# Substitutions in a minibinder against a Pseudoalteromonas DUF7659 family protein

The target is a DUF7659 family protein from Pseudoalteromonas, or possibly one domain of it.

Target sequence: MSLQNYLNTPMGILYSEMGAFFSFSSEQFNKKKVENTIYVSLGAGLLVPKCNVKSFIEEFDKIKDAAIKQDIEDNGIDAIILRELSNYECFYTGEIEDCVEALKCYSITETQIYTVFNFHRE

Starting binder sequence: SIEEIIKRLKEVMKEEEEEMEEALREIFREEGIGGTEEGRRIIKLAKEIAAFLSELFLQRVRRELR

Predicted starting complex, target first:
């Protein structure tokens, strides 16, 4: 049900093909790095060789967009909104800000999210 | 509290995104595409990817702390 189900395989292939890896410490970095290679961090511990960074960014964006499209086709907008409202405990807190942020990449509006939120809290 | 941890992680991730953007601007300047539409497009995509990765990471943190 999560977006990760659509990402894991194609992202793993991309990382392997372009020499990208995750690192959360200097020790991990030194064990995984290739000598004479400069790395760029793209956030959340992801490191990409400088020579591949432009291509990596472009291919990652394609994979992300395809995964989102497949998620929408398989599940539908309302189910995705409800999933993320639950994931961020919005019904408990009464606040949807985190859900709005999480669904920006889906082009799902705050109005759409509020509609589902209000319908299910009655 | 979980919300304080998430708030601190968001602050760290924002700083990391700023460092990433500066690093990419330097790389693209050296490659001759700094200030070009191509360089701006790629930096925009990189910022979207960083935000996307940060959100996935925060979702995992929320699950682990519940």
């Amino acid at each position: 049900m999560s977006l990760q189900n659509y990402l894991n395989t194609p992202m793993g292939i991309l990382y392997s093909e372009m020499g990208a890896f995750f690192s959360f410490s200097s020790e991990q970095f030194n064990k995984k790095k290739v000598e004479n290679t400069i790395y760029v961090s793209l956030g959340a511990g992801l490191l990409v060789p400088k020579c591949n960074v432009k291509s990596f960014i472009e291919e990652f964006d394609k994979i992300k967009d395809a995964a989102i499209k497949q998620d929408i086709e398989d599940n539908g907008i309302d189910a995705i909104i409800l999933r993320e409202l639950s994931n961020y405990e919005c019904f408990y807190t009464g606040e949807i800000e985190d859900c709005v942020e999480a669904l920006k990449c889906y082009s799902i509006t705050e109005t759409q999210i509020y509609t589902v939120f209000n319908f299910h809290r009655e | 509290s979980i919300e304080e941890i998430i708030k601190r992680l968001k602050e760290v991730m924002k700083e990391e995104e700023e460092e990433m953007e500066e690093a990419l601007r330097e790389i693209f300047r050296e490659e001759g595409i700094g200030g070009t539409e191509e360089g701006r497009r790629i930096i925009k995509l990189a910022k979207e990817i960083a935000a996307f990765l940060s959100e996935l990471f925060l979702q995992r943190v929320r699950r682990e702390l519940r």

All structures and binding effects described here are computed, not measured.

## Lys10Leu, Ile42Gln and Glu48Pro

Predicted affinity decreases sharply relative to the starting design. The mutant has no reliable bound pose, so its contacts cannot be read. Originally, binder Lys10 forms a salt bridge with target Asp98, binder Ile42 rests against target Lys54, Ile57 and Glu58, and binder Glu48 lies near the like-charged target Asp61. Lost charge pairing, weaker packing and a proline inside the binder's second helix could all contribute. The starting sequence remains the working design.

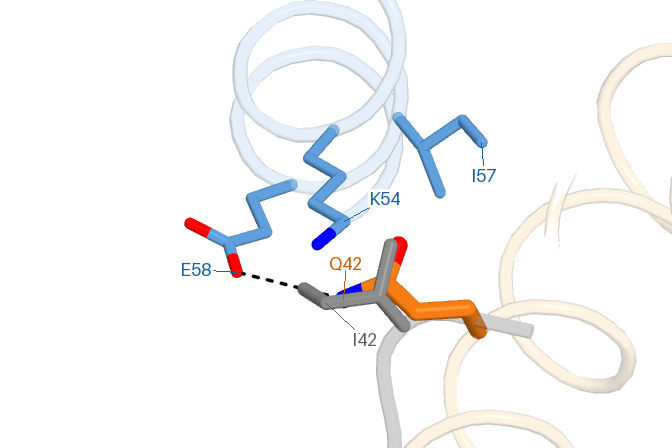
Binder Ile42Gln with target Lys54, Ile57 and Glu58, with the old side chain gray, the new one orange and target residues blue. These views use one predicted model apiece and draw its polar contacts as dashes; the text follows the consensus of the predictions, so the two can differ.

## Ala50Leu, Glu55Lys and Arg66Phe

This mutant is predicted to bind worse. Binder Leu50 reaches target Gly43, while binder Lys55 trades a hydrogen bond to target Tyr88 for contact with Ala102. At the binder's C-terminus, Phe66 still touches target Glu89 but lacks the arginine's salt bridge to it and hydrogen bond to the Asn87 backbone. The polar losses may outweigh the added packing.

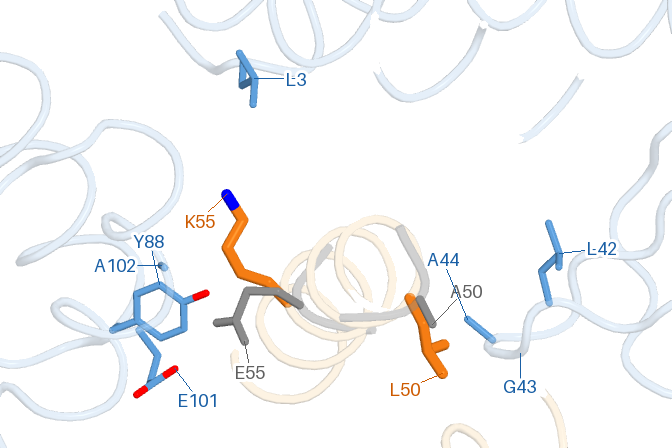
Binder Glu55Lys and Ala50Leu with target Leu42, Gly43, Tyr88 and Ala102.

## Phe52Tyr, Leu53Tyr and Arg66Ile

These substitutions are expected to reduce affinity. Binder Tyr52 keeps target Leu7 and Phe60 but loses Leu3, Lys64 and Cys105, and binder Ile66 gives up the arginine's polar bonds, only grazing target Glu89. Binder Tyr53 adds a hydrogen bond to target Tyr15 and contact with Phe22, apparently without making up the difference.

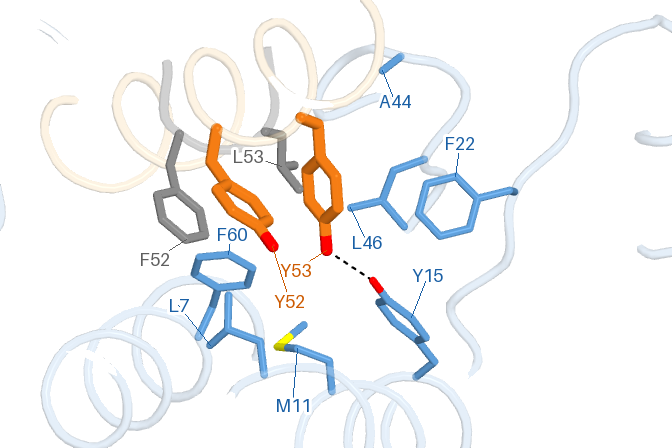
Binder Leu53Tyr and Phe52Tyr with target Leu7, Tyr15, Phe22, Leu46 and Phe60.

## Ile42Leu, Ala50Ser and Phe52Leu

Predicted affinity increases, and this mutant becomes the working design. Binder Leu42 keeps the isoleucine's contacts. Where the alanine only brushed target Leu42, binder Ser50 hydrogen-bonds to that residue's backbone, a good use of a small hydroxyl beside a strand. Binder Leu52 covers less than the phenylalanine, retaining target Phe60 and Lys64. Nearby, binder Glu48 pairs with target Lys64, and binder Leu56 meets target Gln4. The new polar bonds may explain the gain, but no substitution is tested alone.

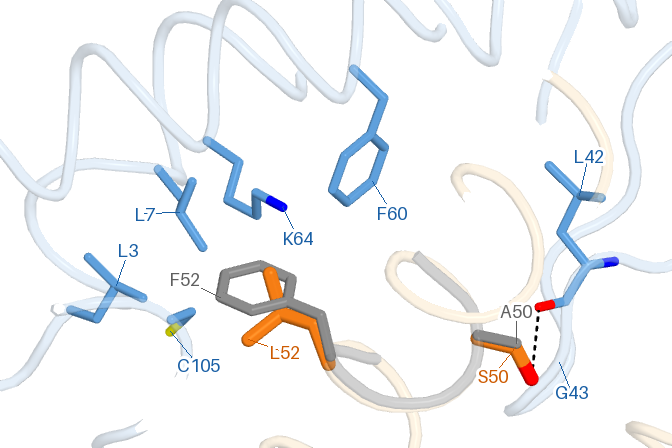
Binder Phe52Leu and Ala50Ser with target Leu3, Leu7, Leu42, Phe60 and Lys64.

## Ile27Met, Leu45Val and Ala46Trp

By the model, this mutant is much less likely to bind than the new working design. Binder Met27 adds target Val53 to its contact with Lys50, and binder Val45 keeps the leucine's partners. Binder Trp46 leaves target Ile57 for target Leu42, hydrogen-bonding to its backbone. Binder Ser50 loses its own bond there, and binder Leu53 parts from target Leu46, suggesting that the bulky ring crowds its neighbors.

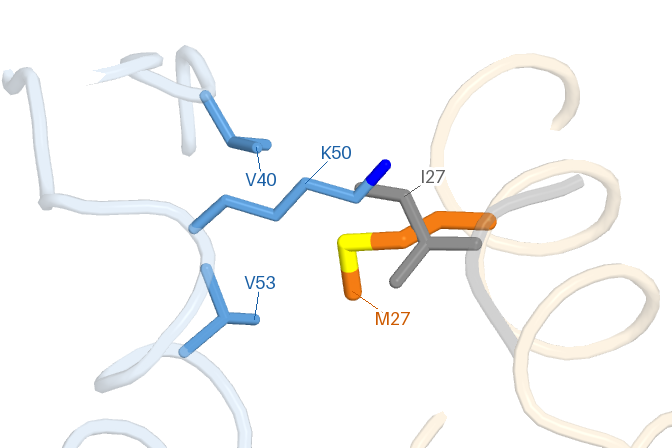
Binder Ile27Met with target Val40, Lys50 and Val53.

## Leu45Lys and Leu56Gln

Predicted affinity is essentially unchanged, and neither substitution is carried forward. Binder Lys45 gives up target Ile57 but forms a salt bridge with Asp61. Binder Gln56 replaces packing against target Gln4 with a hydrogen bond. Both positions have polar partners within reach, which may be why they accept this exchange.

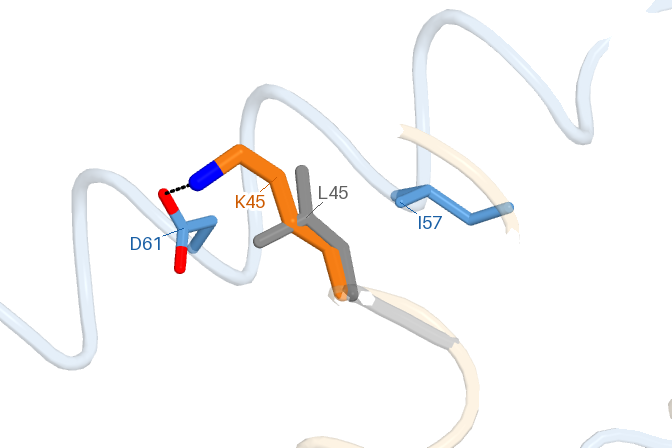
Binder Leu45Lys with target Ile57 and Asp61.

## Leu45Ala and Leu53Phe

Here predicted affinity is far lower. Binder Ala45 hardly reaches target Ile57 and Asp61 and, unlike lysine, offers no salt bridge in return. Binder Phe53 meets the same target residues as the leucine, Leu46 and Phe60, while the binder's Ser50 hydrogen bond disappears. Lost packing at one site and crowding at the other are both plausible causes.

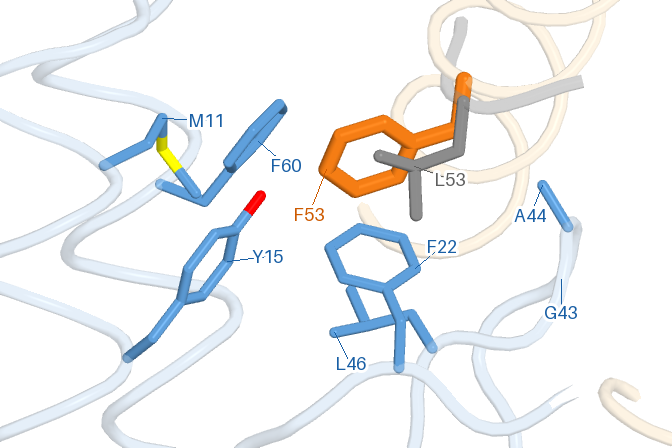
Binder Leu53Phe with target Phe22, Leu46 and Phe60.

## Glu16Met and Phe28Leu

The mutant is predicted to bind worse. In the binder's first helix, Met16 only skims target Ala44 and Gly45, adding little over the glutamate, and Leu28 still lies against target Lys54. Binder Leu42 loses target Ile57, so the smaller residue at binder position 28 may support this patch less well.

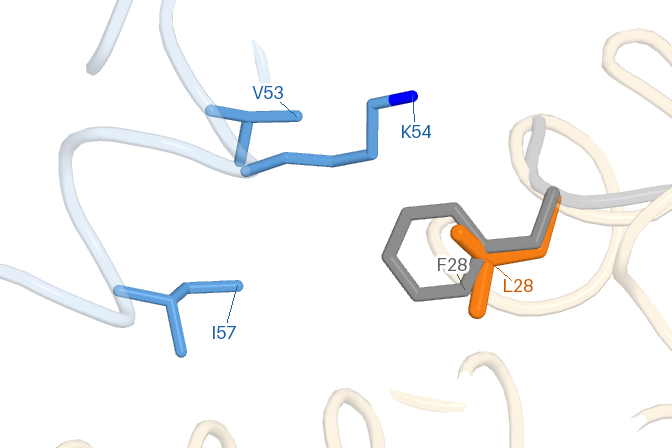
Binder Phe28Leu with target Val53, Lys54 and Ile57.

## Ala46Met, Ile49Gln and Leu56Ala

Predicted affinity decreases. Binder Met46 extends from target Ile57 to target Leu42, and binder Ala56 still touches target Gln4. Binder Gln49 keeps target Ile57 and Phe60 and adds a hydrogen bond to the Ile57 backbone. However, the Ser50 bond is lost and binder Leu52 leaves target Phe60. A larger residue at binder position 46, or an amide against a nonpolar surface, may disturb the fit.

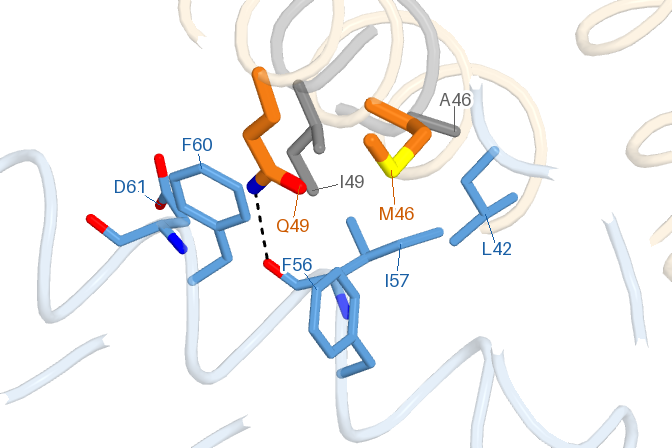
Binder Ile49Gln and Ala46Met with target Leu42, Ile57 and Phe60.

## Glu38Met and Leu42Pro

This pair is expected to reduce affinity. Binder position 38 makes only marginal contact with target Lys54 before and after. Binder Pro42 keeps target Lys54 but loses Ile57 and Glu58, and binder Arg41 loses its salt bridge to that glutamate. Despite new packing elsewhere, such as binder Leu24 against target Ile57, proline probably suits the start of this helix less well than leucine.

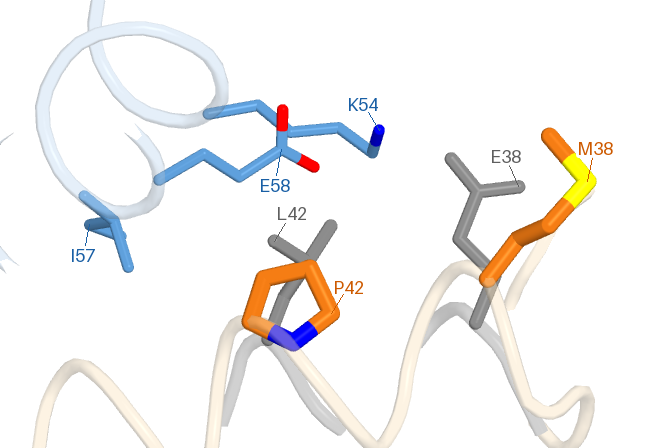
Binder Leu42Pro and Glu38Met with target Lys54, Ile57 and Glu58.

## Leu24Lys and Arg62Lys

The mutant is predicted to bind much worse. Binder Leu24 sits against target Val40 and Val53, whereas Lys24 abandons them and only brushes target Ser41 and Leu42. Binder Leu42 also loses target Ile57. Binder Lys62 retains a salt bridge, with target Glu89 in place of Asp98, so the charge introduced at the hydrophobic patch is the likelier cause.

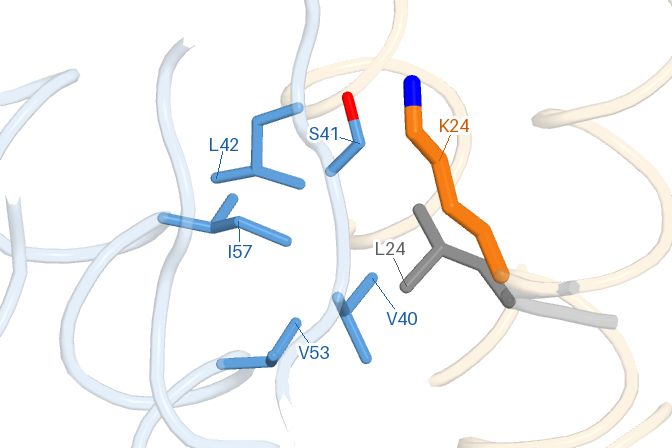
Binder Leu24Lys with target Val40, Ser41, Leu42 and Val53.

## Leu42Arg and Leu52His

A large decrease in predicted affinity follows. Binder Arg42 retains only target Lys54, losing Ile57 and forming no salt bridge with Glu58. Binder His52 adds target Leu7 to Phe60 and Lys64, but the binder loses the Glu48 salt bridge to target Lys64 and the Leu53 contact with target Phe60. Both substitutions put polar groups beside nonpolar surface, a probable cost.

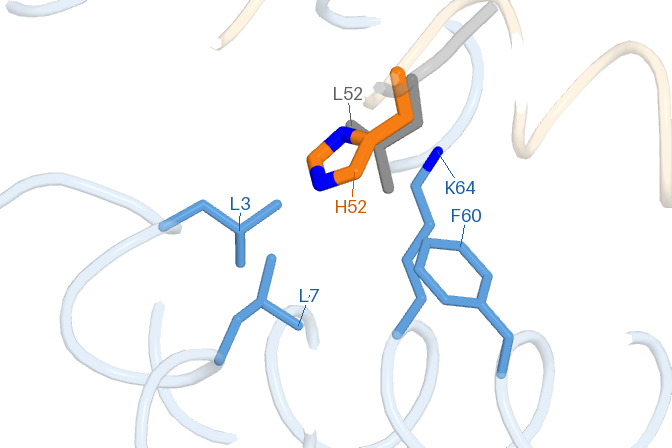
Binder Leu52His with target Leu3, Leu7, Phe60 and Lys64.

## Met20Val and Ile49Phe

The model makes this mutant less likely to bind. Binder Val20 keeps its contact with target Leu42. Binder Phe49 leaves target Ile57, keeps Phe60 and reaches Met11, Leu42, Leu46 and Phe56. That reach seems to come at its neighbors' expense: in the binder, Ser50 loses its hydrogen bond, Leu52 leaves target Lys64 and Leu53 leaves target Phe60.

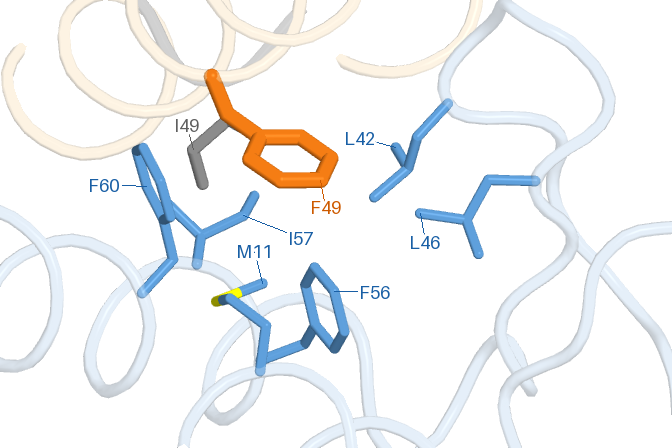
Binder Ile49Phe with target Met11, Leu42, Leu46, Phe56, Ile57 and Phe60.

## Glu16Phe and Ile33Phe

Predicted affinity is lower. Both original side chains sit at the fringe of the interface. Binder Phe16 now lies along target Ser41, Leu42 and Gly43, and Phe33, in the binder's connecting loop, settles against target Lys54. These added contacts do not explain the decrease.

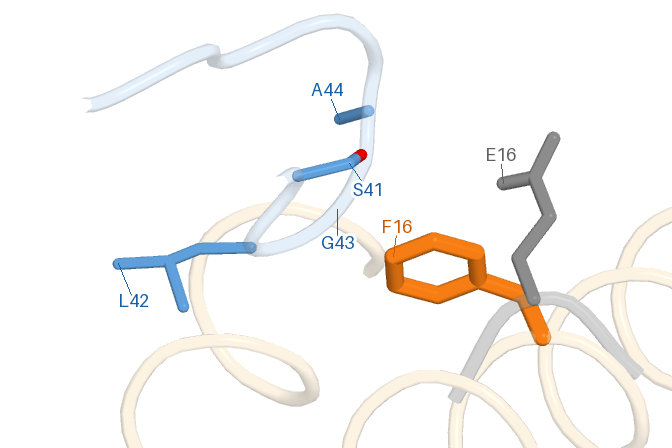
Binder Glu16Phe with target Ser41, Leu42, Gly43 and Ala44.

## Leu53Gln, Glu55Asp and Arg62Gln

The substitutions are expected to reduce affinity. Binder Gln53 hydrogen-bonds to target Tyr15 and keeps Leu46, but loses Phe60. The shorter binder Asp55 lacks the glutamate's hydrogen bond to target Tyr88, and neutral binder Gln62 cannot form the salt bridge to target Asp98. The Ser50 bond also goes, leaving several possible causes.

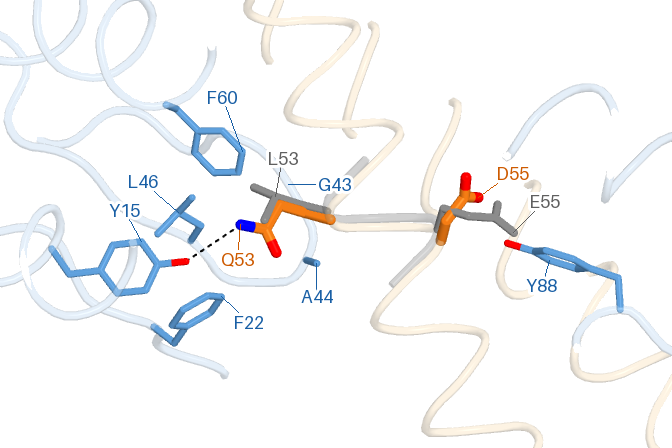
Binder Leu53Gln and Glu55Asp with target Tyr15, Leu46, Phe60 and Tyr88.

## Phe28Ala and Leu42Asp

Predicted affinity decreases steeply. Binder Ala28 no longer reaches target Lys54. Binder Asp42 forms a salt bridge with that lysine, but loses target Ile57 and sits near the like-charged Glu58, while binder Arg41 approaches target Lys54. One ion pair seems a poor return for lost packing and added repulsion.

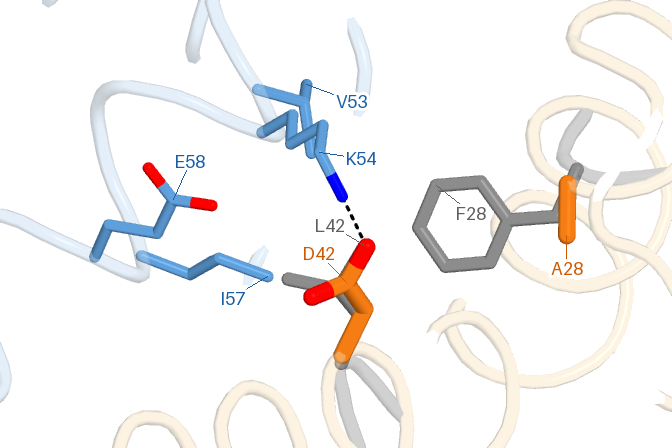
Binder Leu42Asp and Phe28Ala with target Lys54, Ile57 and Glu58.

## Glu3Lys and Glu55Ile

This mutant is predicted to bind better and becomes the working design. Binder Glu3 lies near the like-charged target Glu89, whereas Lys3 forms a salt bridge with target Glu95. Binder Ile55 exchanges its bond and packing with target Tyr88 for nonpolar contact with Ala102. Binder Lys10 gains target Glu101, and binder Met13 and Leu53 add packing, although the Glu48 salt bridge is lost. Removing negative charge beside this acidic surface plausibly helps, but the two contributions cannot be separated.

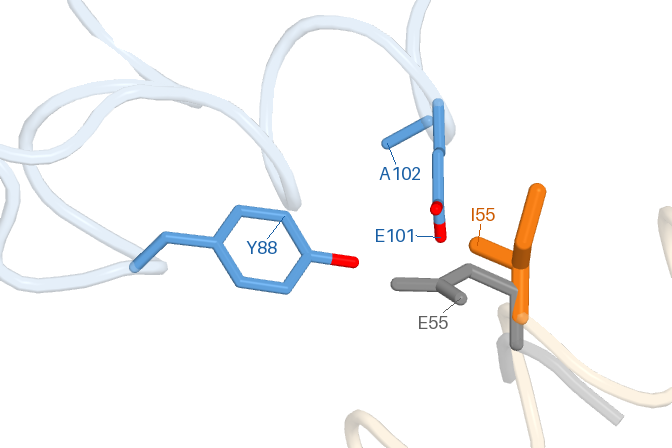
Binder Glu55Ile with target Tyr88, Glu101 and Ala102.

## Gly34Glu, Ala46Gly and Ile49Ala

Predicted affinity stays about level, and the working design is retained. Binder loop position 34 has no lasting target contact as either residue. Binder Gly46 nearly loses target Ile57, and binder Ala49 keeps only target Phe60. Binder Leu42 also leaves target Ile57, but binder Leu24 moves against it. Binder Glu48 regains target Lys64 as binder Lys10 loses target Glu101. These rearrangements may offset the smaller side chains.

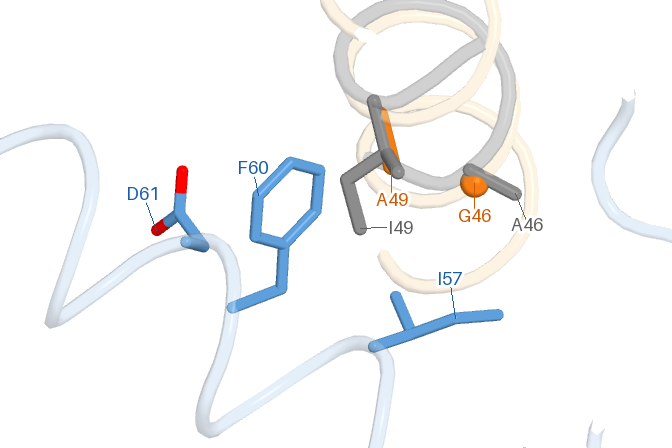
Binder Ile49Ala and Ala46Gly with target Ile57, Phe60 and Asp61.

## The final design

The best design carries Glu3Lys, Ile42Leu, Ala50Ser, Phe52Leu and Glu55Ile. Its predicted affinity is higher than that of the starting design, and its interface is modelled with confidence.

Final binder sequence: SIKEIIKRLKEVMKEEEEEMEEALREIFREEGIGGTEEGRRLIKLAKEISALLSILFLQRVRRELR

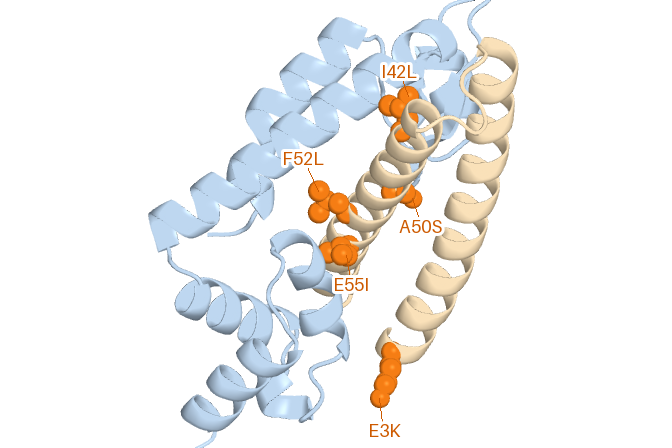
The final complex, with the target pale blue, the binder pale orange and side chains that differ from the start as orange spheres.

## What the predictions favor

Because every mutant combines substitutions, preferences at single positions are inferences. The predictions favor aliphatic side chains over the target's hydrophobic surface of Leu42, Leu46, Val53, Ile57 and Phe60, notably leucine at binder positions 24, 42 and 53. They also favor leucine at binder position 52 and phenylalanine at 28, against target Lys64 and Lys54, respectively. Binder position 45 accepts leucine or a lysine that pairs with target Asp61. Serine suits binder position 50, and every mutant that loses its hydrogen bond to the target Leu42 backbone is predicted to bind worse.

Facing target Glu89, Glu95, Asp98 and Glu101, the predictions favor positive charge from binder Lys3, Lys10, Arg62 and Arg66. Alongside these, binder Ile55 meets target Ala102 and binder Gln59 hydrogen-bonds to target Tyr88.

The changes to avoid are charge at binder positions 24 and 42, proline in the second helix, and added bulk at binder positions 46, 49 and 53. Shrinking positions 46 and 49 is tolerated, whereas enlarging them adds contacts while disrupting neighboring ones and accompanies lower predicted affinity.